Q: What surface of the target does this antibody Fv cover?

A: A mostly helical patch, with adjoining loops, on 6,7-dimethyl-8-ribityllumazine synthase from a Gemmatimonadota bacterium. Every structure and outcome here is a computed prediction, with no binding measurement behind it.

Q: Here is the target: MVTGQLERSARERLLEAGLGTESITALYVPGAWDLPQAAMTIADTDRYDVIIAIGCVIRGETAHFDYVAGHASDGLGRVALKVGIPIVFGVLTTDDADQAIARADPNGANKGAEFAEAALEMITLYESHGDDQES

And the starting binder: VH: QVQLVQSGAEVKKPGASVKVSCKGSGYNRRLRFVHWVRQAPGQRLEWIGEIDEKPLKTKYNQKFKGRVTLTVDISASTAYMELSSLRSEDTAVYYCARSRFLGWLYIWGQGTLVTVSS VL: DVVMTQSPLSLPVTPGEPASISCRSSQSLLFSETYDLLNWYLQKPGQSPQLLIYGASNRASGVPDRFSGSGSGTDFTLKISRVEAEDVGVYYCMQANQYPRTFGQGTKVEIK

Computed backbone of the complex, before any changes:
């Protein structure tokens, strides 16, 4: 499964960065449409420092692709502007399954690791700007 | 303006326990990790552990596992470190410090001297 | 545990001269592709440690610009371009990449 490989690659990159397994929580939703609502809810718990929203939307014969991909993108963008932690957009949008598989391939594009890398970089940015201790 | 004020010096006998408090004021809620670090006379700094105030997770240096307990009282803005089964080697200045997620120890308490002698 | 090794351990300096302290870790401290979880602290005589440098190269708020940090991966350097009398104390590097967090041995900077 493409999303499973994306998750494994992201998890491996986070562990390589020194995060313990107890610092990484995986939560599953039925599909990419559900990512914005889930991200908002999880961010509102104030238990997390970053959210990586992982999904895969593959173009079909209908307009379903554009609708789902558009909602995931716009919705996550709006959530990211409202919450106080970074949200990484880890949703692949591809023309076919072979493209999605190639992007998730850990020996190729390894997009899951790129999503984790973006999360790590955003954490460093938020650490610098969230400093309440002014000298 | 942000300050961490620790409890006063303690003198203990071997086998006893000590509980050091660390009261914060004026700090950002994002500084939610409280770390404990000790320094024996003439020695390097040694990390004991940390506690995340939300969701109340602890991590301990295995050197102290079984003897150290970290707790917080969020309503009193106070963190505690309890070290049991004290030995003379535990004589040190104990510091609390606060960080955000990445572990930069932005703010340090003044230190608490714990002396263990028979 | 990640071993942090500082050099030198004692650094007598003349005021106005530069000083350089090395810190080496037993494994990479990279957190992101461009960011290392290596910090520097100064402990002045009789005081608590204070943060000088975070993320290998970023000065903490209020730290004079004569202090600079550099390096990546396993090799890091703290430089003081012109040492002042108030800079005496023990300098520690610390890694926050792995648990337990670990400090270097310390480098005692003193006026000769």
């Amino acid at each position: 499964m493409v999303t499973g490989q994306l998750e494994r690659s992201a998890r491996e990159r986070l562990l390589e960065a020194g995060l313990g397994t107890e610092s990484i929580t995986a939560l599953y939703v039925p599909g990419a449409w559900d990512l914005p609502q889930a991200a908002m809810t999880i961010a509102d718990t104030d238990r997390y420092d970053v959210i990586i929203a992982i999904g895969c939307v593959i173009r079909g014969e209908t307009a379903h692709f554009d609708y789902v991909a558009g909602h995931a993108s716009d919705g996550l963008g709006r959530v990211a502007l409202k919450v106080g932690i970074p949200i990484v957009f880890g949703v692949l949008t591809t023309d076919d399954a072979d493209q999605a598989i190639a992007r998730a391939d850990p020996n190729g594009a390894n997009k899951g690791a790129e999503f984790a890398e973006a999360a790590l970089e955003m954490i460093t940015l938020y650490e610098s700007h969230g400093d309440d201790q002014e000298s | 303006q942000v300050q961490l004020v620790q409890s006063g010096a303690e003198v203990k006998k071997p086998g006893a326990s000590v509980k050091v408090s660390c009261k914060g004021s004026g700090y950002n809620r994002r500084l939610r990790f409280v770390h404990w670090v000790r320094q024996a006379p003439g020695q390097r700094l040694e990390w004991i552990g940390e506690i995340d105030e939300k969701p109340l997770k602890t991590k301990y240096n295995q050197k102290f596992k079984g003897r150290v307990t970290l707790t917080v009282d969020i309503s009193a803005s106070t963190a505690y470190m309890e070290l049991s089964s004290l030995r003379s080697e535990d004589t040190a200045v104990y510091y609390c410090a606060r960080s955000r997620f990445l572990g930069w120890l932005y703010i340090w308490g003044q230190g608490t001297l714990v002396t263990v002698s028979s | 545990d990640v071993v942090m090794t500082q050099s030198p351990l004692s650094l007598p300096v003349t005021p106005g001269e530069p000083a350089s302290i090395s810190c080496r870790s037993s494994q990479s401290l990279l957190f992101s592709e461009t960011y290392d979880l290596l910090n520097w602290y100064l402990q002045k005589p009789g005081q608590s440690p204070q943060l000088l440098i975070y993320g290998a190269s970023n000065r903490a708020s209020g730290v004079p610009d004569r202090f600079s940090g550099s390096g990546s991966g396993t090799d890091f350097t703290l430089k003081i371009s012109r040492v002042e009398a108030e800079d005496v104390g023990v300098y520690y590097c610390m890694q926050a990449n792995q648990y337990p967090r670990t400090f270097g041995q310390g480098t005692k900077v003193e006026i000769k």

Numbering runs sequentially along each chain, and binder residues are marked heavy or light. Does light S32->K, in CDR-L1, push affinity up or down?

A: Down, by prediction. Neither version is placed reliably on the target, so contacts cannot explain the drop. The start remains the baseline, the best design so far, on which each step builds.

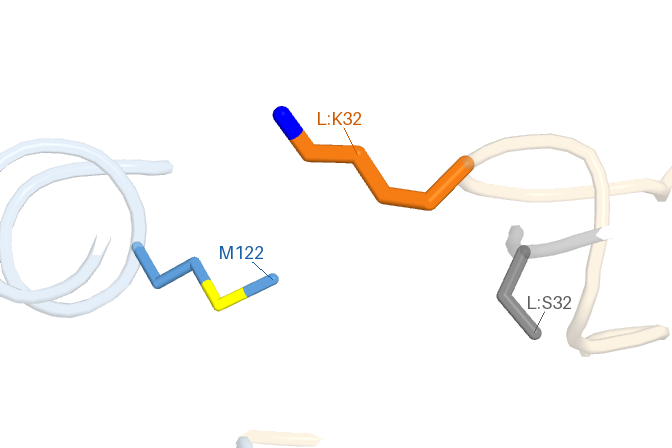
Light S32->K near target M122, with the old binder laid onto the new pose, the old side chain gray, the new one orange and the target residue blue. Only one of the repeated predictions is pictured each time, with dashes for its possible hydrogen bonds; some don't hold up in repeat predictions, and the text doesn't count them.

Q: How would you categorise heavy F101->L, in CDR-H3: affinity-enhancing, reducing or neutral?

A: Enhancing, in the model, and it joins the baseline. A defined pose emerges, with heavy L101 resting against target D49 and its backbone hydrogen-bonding to target E127. Leucine may fit where the larger, rigid ring does not.

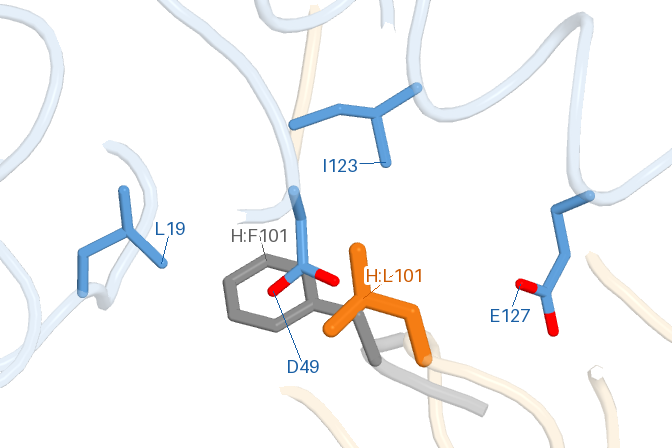
Heavy F101->L with target L19, D49, I123 and E127.

Q: Would light Y35->R, in CDR-L1, be worth keeping?

A: No, predicted binding declines sharply. The tyrosine lies against target T124, and with arginine the pose becomes uncertain. A flexible, charged chain is probably a poor substitute for that flat ring.

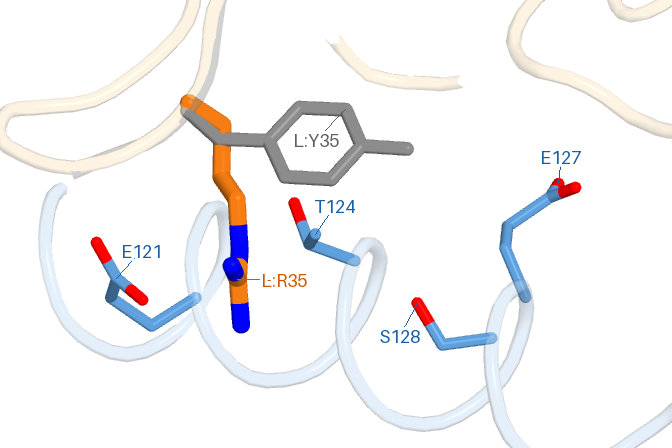
Light Y35->R with target E121, T124, E127 and S128.

Q: Is heavy R30->I, in CDR-H1, likely to harm binding?

A: Yes, severe harm is expected. The arginine only grazes target Y126 and G130, yet isoleucine leaves no dependable pose. Such faint contacts do not explain so large a loss.

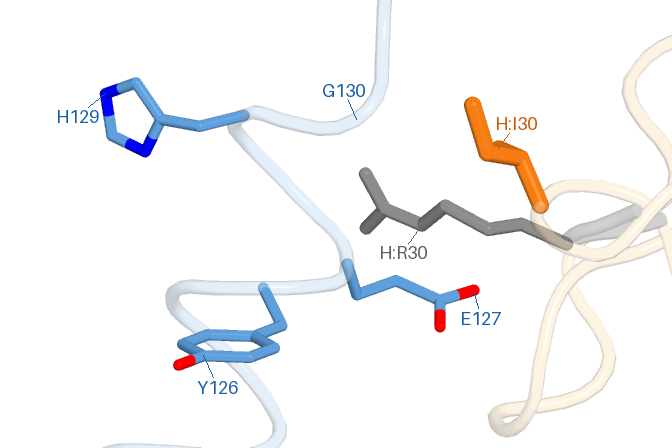
Heavy R30->I with target Y126, E127, H129 and G130.

Q: True or false: light S32->K weakens binding on the current baseline.

A: True, it is computed to be much weaker. Light S32 now sits against target L120 and hydrogen-bonds to target E121, while the lysine variant has no settled placement. Despite the nearby acid, there may be too little room for lysine.

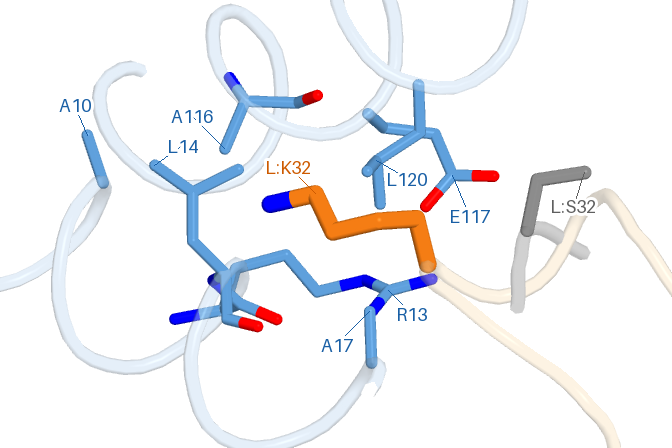
Light S32->K laid onto the baseline pose, with target residues including R13, A17, E117 and L120.

Q: Which way does light S32->H move affinity?

A: Far down, the model says. Serine's contacts with target L120 and E121 again give way to an uncertain pose. Histidine and lysine are both larger than serine, which suggests a size limit.

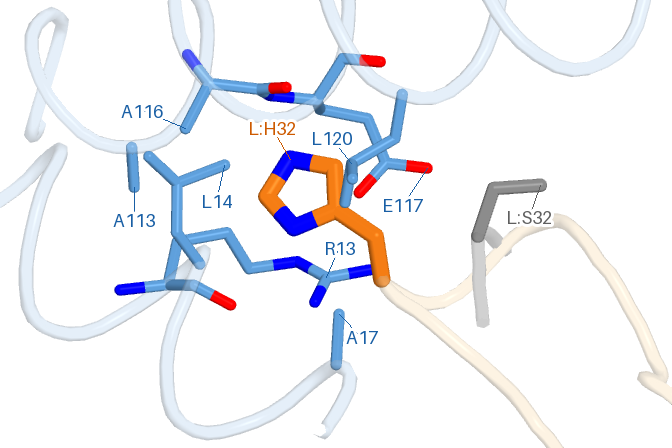
Light S32->H laid onto the baseline pose, with target residues including R13, L14, E117 and L120.

Q: Is light N97->K, in CDR-L3, enhancing, reducing or neutral for affinity?

A: Strongly enhancing, by prediction, and it is carried forward. Asparagine only brushes target A17 and G18; lysine packs against both and hydrogen-bonds to the backbone of target E16, probably thanks to its longer reach. Elsewhere, heavy R100 gains a salt bridge to target D132.

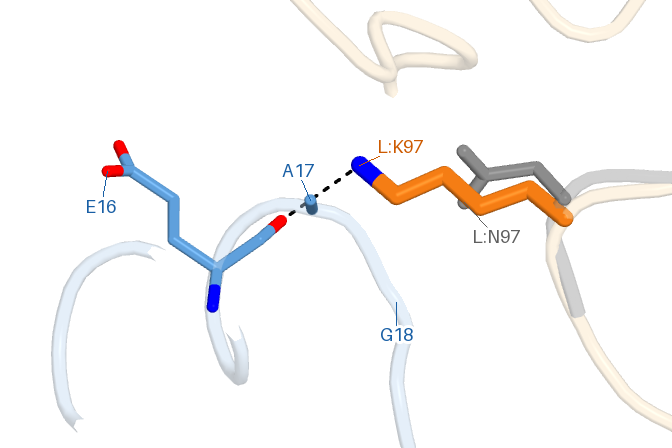
Light N97->K with target E16, A17 and G18.

Q: If heavy L102->Y were adopted in CDR-H3, would it deserve to stay?

A: No, modelled binding falls steeply. Leucine nestles against target I123, T124 and E127, and its backbone hydrogen-bonds to that glutamate. Tyrosine yields no reliable pose, perhaps because its ring is too bulky against the helix.

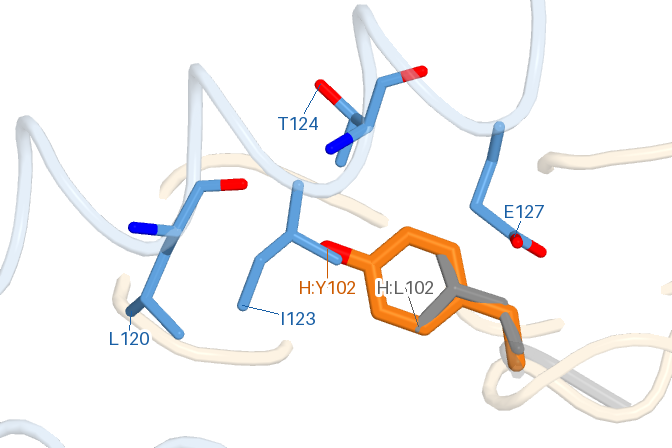
Heavy L102->Y laid onto the baseline pose, with target L120, I123, T124 and E127.

Q: Should I expect heavy R29->E, in CDR-H1, to hurt binding?

A: No, it is predicted to be about neutral, and the baseline stays. Arginine merely skims target E134, and glutamate makes no lasting contact, though heavy R100 picks up packing with target D131. The position seems too peripheral for charge reversal to matter.

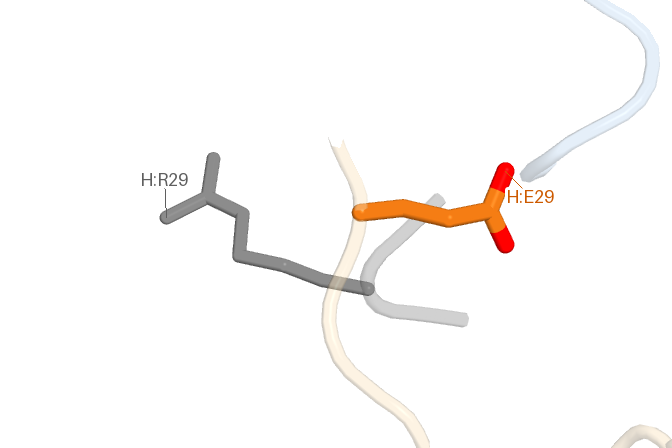
Heavy R29->E, with the old binder laid onto the new pose and no target residue close enough to draw.

Q: True or false: heavy L102->F makes a weaker binder.

A: True, far weaker in the model. Leucine's contacts with target I123, T124 and E127 give way to an unsettled pose. Phenylalanine lacks tyrosine's hydroxyl and also fares badly, so the ring itself is probably the trouble.

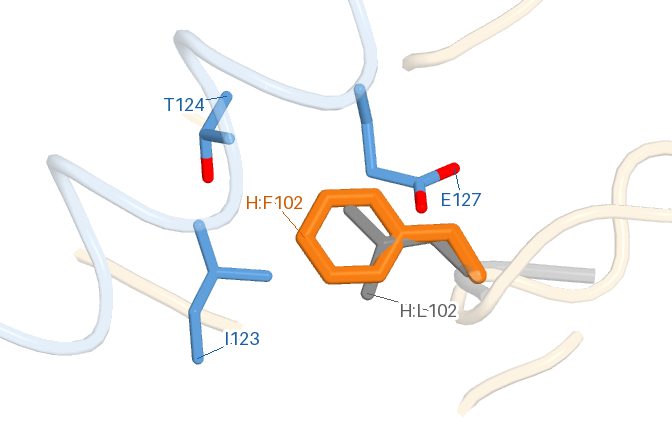
Heavy L102->F with target I123, T124 and E127.

Q: Does heavy R32->Y, in CDR-H1, send affinity up or down?

A: Down a long way, by prediction. Arginine forms a salt bridge with target D49, and with tyrosine the placement is unresolved. Losing that charge pair is the likely cause.

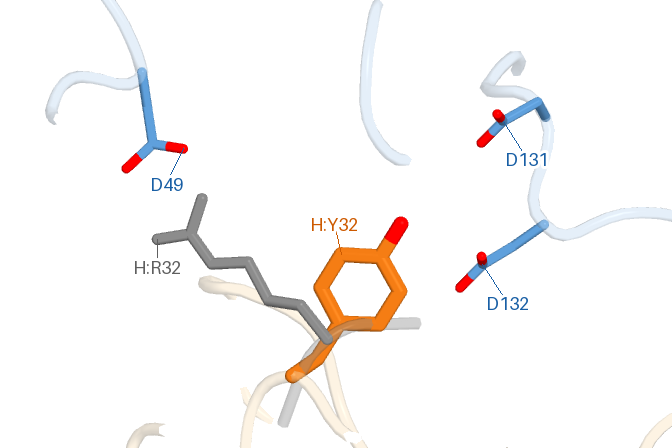
Heavy R32->Y with target D49, D131 and D132.

Q: Which category fits light F31->R, in CDR-L1?

A: It is computed to be strongly affinity-reducing. Phenylalanine covers target A17, L120, I123 and T124, while its backbone hydrogen-bonds to target R13. The arginine variant cannot be placed reliably, plausibly because burying a charge on this largely nonpolar patch is costly.

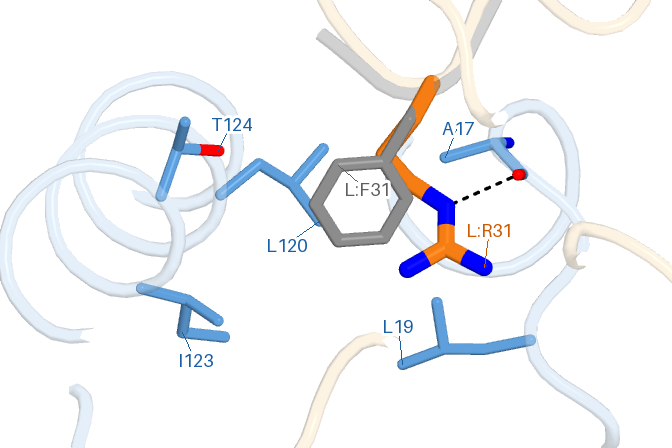
Light F31->R with target A17, L19, L120, I123 and T124.

Q: Would light E33->R, also in CDR-L1, be worth keeping?

A: Yes, predicted binding improves, and the replacement enters the baseline. Glutamate lies against target E117, putting two negative charges close together. Arginine preserves the packing and backbone hydrogen bond to that residue and adds a salt bridge. Turning repulsion into attraction appears to outweigh the accompanying loss of the bridge between heavy R100 and target D132.

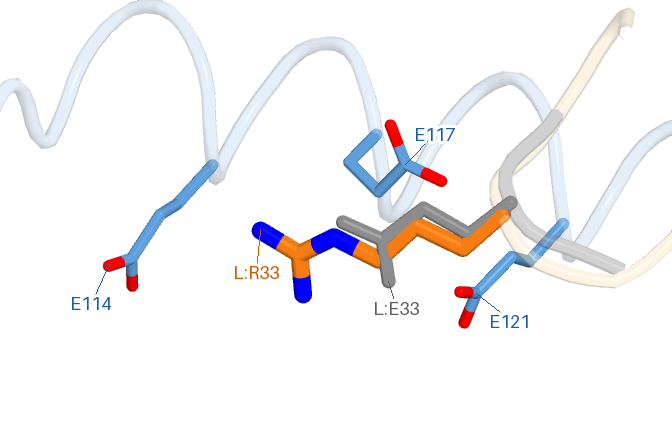
Light E33->R with target E114, E117 and E121.

Q: On this baseline, is heavy L102->Y likely to be harmful?

A: Yes, a large loss is again predicted, this time with a pose to inspect. Tyrosine touches target L19 and I123 but gives up leucine's contacts with target T124 and E127, including the backbone hydrogen bond. Light F31 trades target I123 for L19, heavy R30 loses target G130, and light K97 loses target G18. The ring seems to unsettle the wider interface.

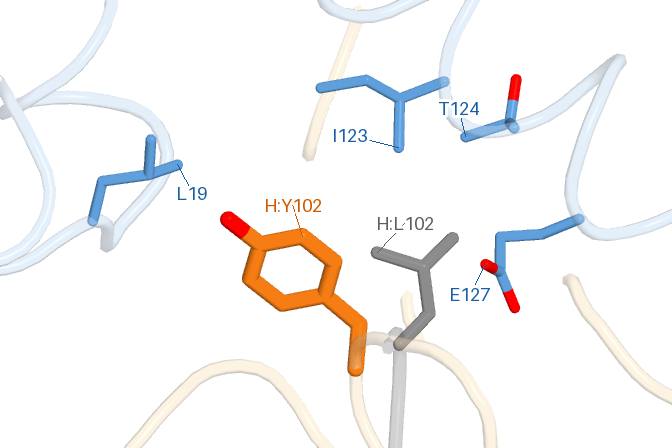
Heavy L102->Y with target L19, I123, T124 and E127.

Q: True or false: light K97->F weakens binding.

A: True, it is modelled as weaker, so lysine stays. Phenylalanine still rests on target A17 and G18 but cannot make the hydrogen bond to the backbone of target E16. Asparagine also lacked that bond, which suggests lysine contributes more than packing.

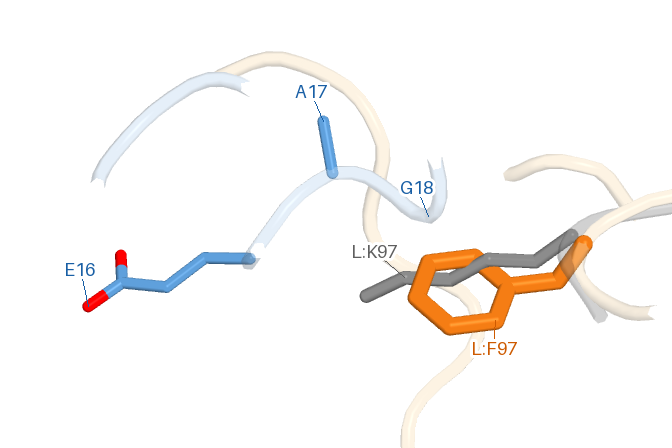
Light K97->F with target E16, A17 and G18.

Q: Which design ranks best overall?

A: The one carrying heavy F101->L, light N97->K and light E33->R. It is predicted to bind far better than the start, with moderate confidence in its interface. Its sequence is: VH: QVQLVQSGAEVKKPGASVKVSCKGSGYNRRLRFVHWVRQAPGQRLEWIGEIDEKPLKTKYNQKFKGRVTLTVDISASTAYMELSSLRSEDTAVYYCARSRLLGWLYIWGQGTLVTVSS VL: DVVMTQSPLSLPVTPGEPASISCRSSQSLLFSRTYDLLNWYLQKPGQSPQLLIYGASNRASGVPDRFSGSGSGTDFTLKISRVEAEDVGVYYCMQAKQYPRTFGQGTKVEIK

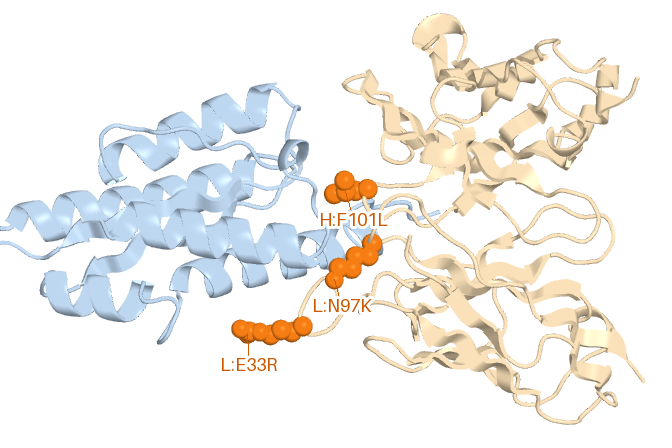
The whole final complex, target pale blue and binder pale orange, with the side chains that differ from the start as orange spheres.

Q: What does this target want from a binder?

A: The predictions favor a snug nonpolar centre. Light F31, light Y35 and heavy L102 together cover the helix face bearing target L120, I123 and T124. The two light positions prefer their aromatic rings to arginine, while heavy 101 and 102 prefer leucine, with both backbones hydrogen-bonding to target E127. Light 32 does best as a small serine.

Around that centre, they favor positive side chains facing target acids: heavy R32 with target D49, and light R33 with target E117. Heavy K59 and R100 also pair with target E22 and D131, though no step tests them. Light K97 and heavy R30 supply hydrogen bonds to the target backbone at E16 and Y126.

The predictions argue against aromatic rings at heavy 101 or 102, bulk at light 32, arginine in the nonpolar centre, and giving up the long basic side chains at heavy 30, heavy 32 or light 97.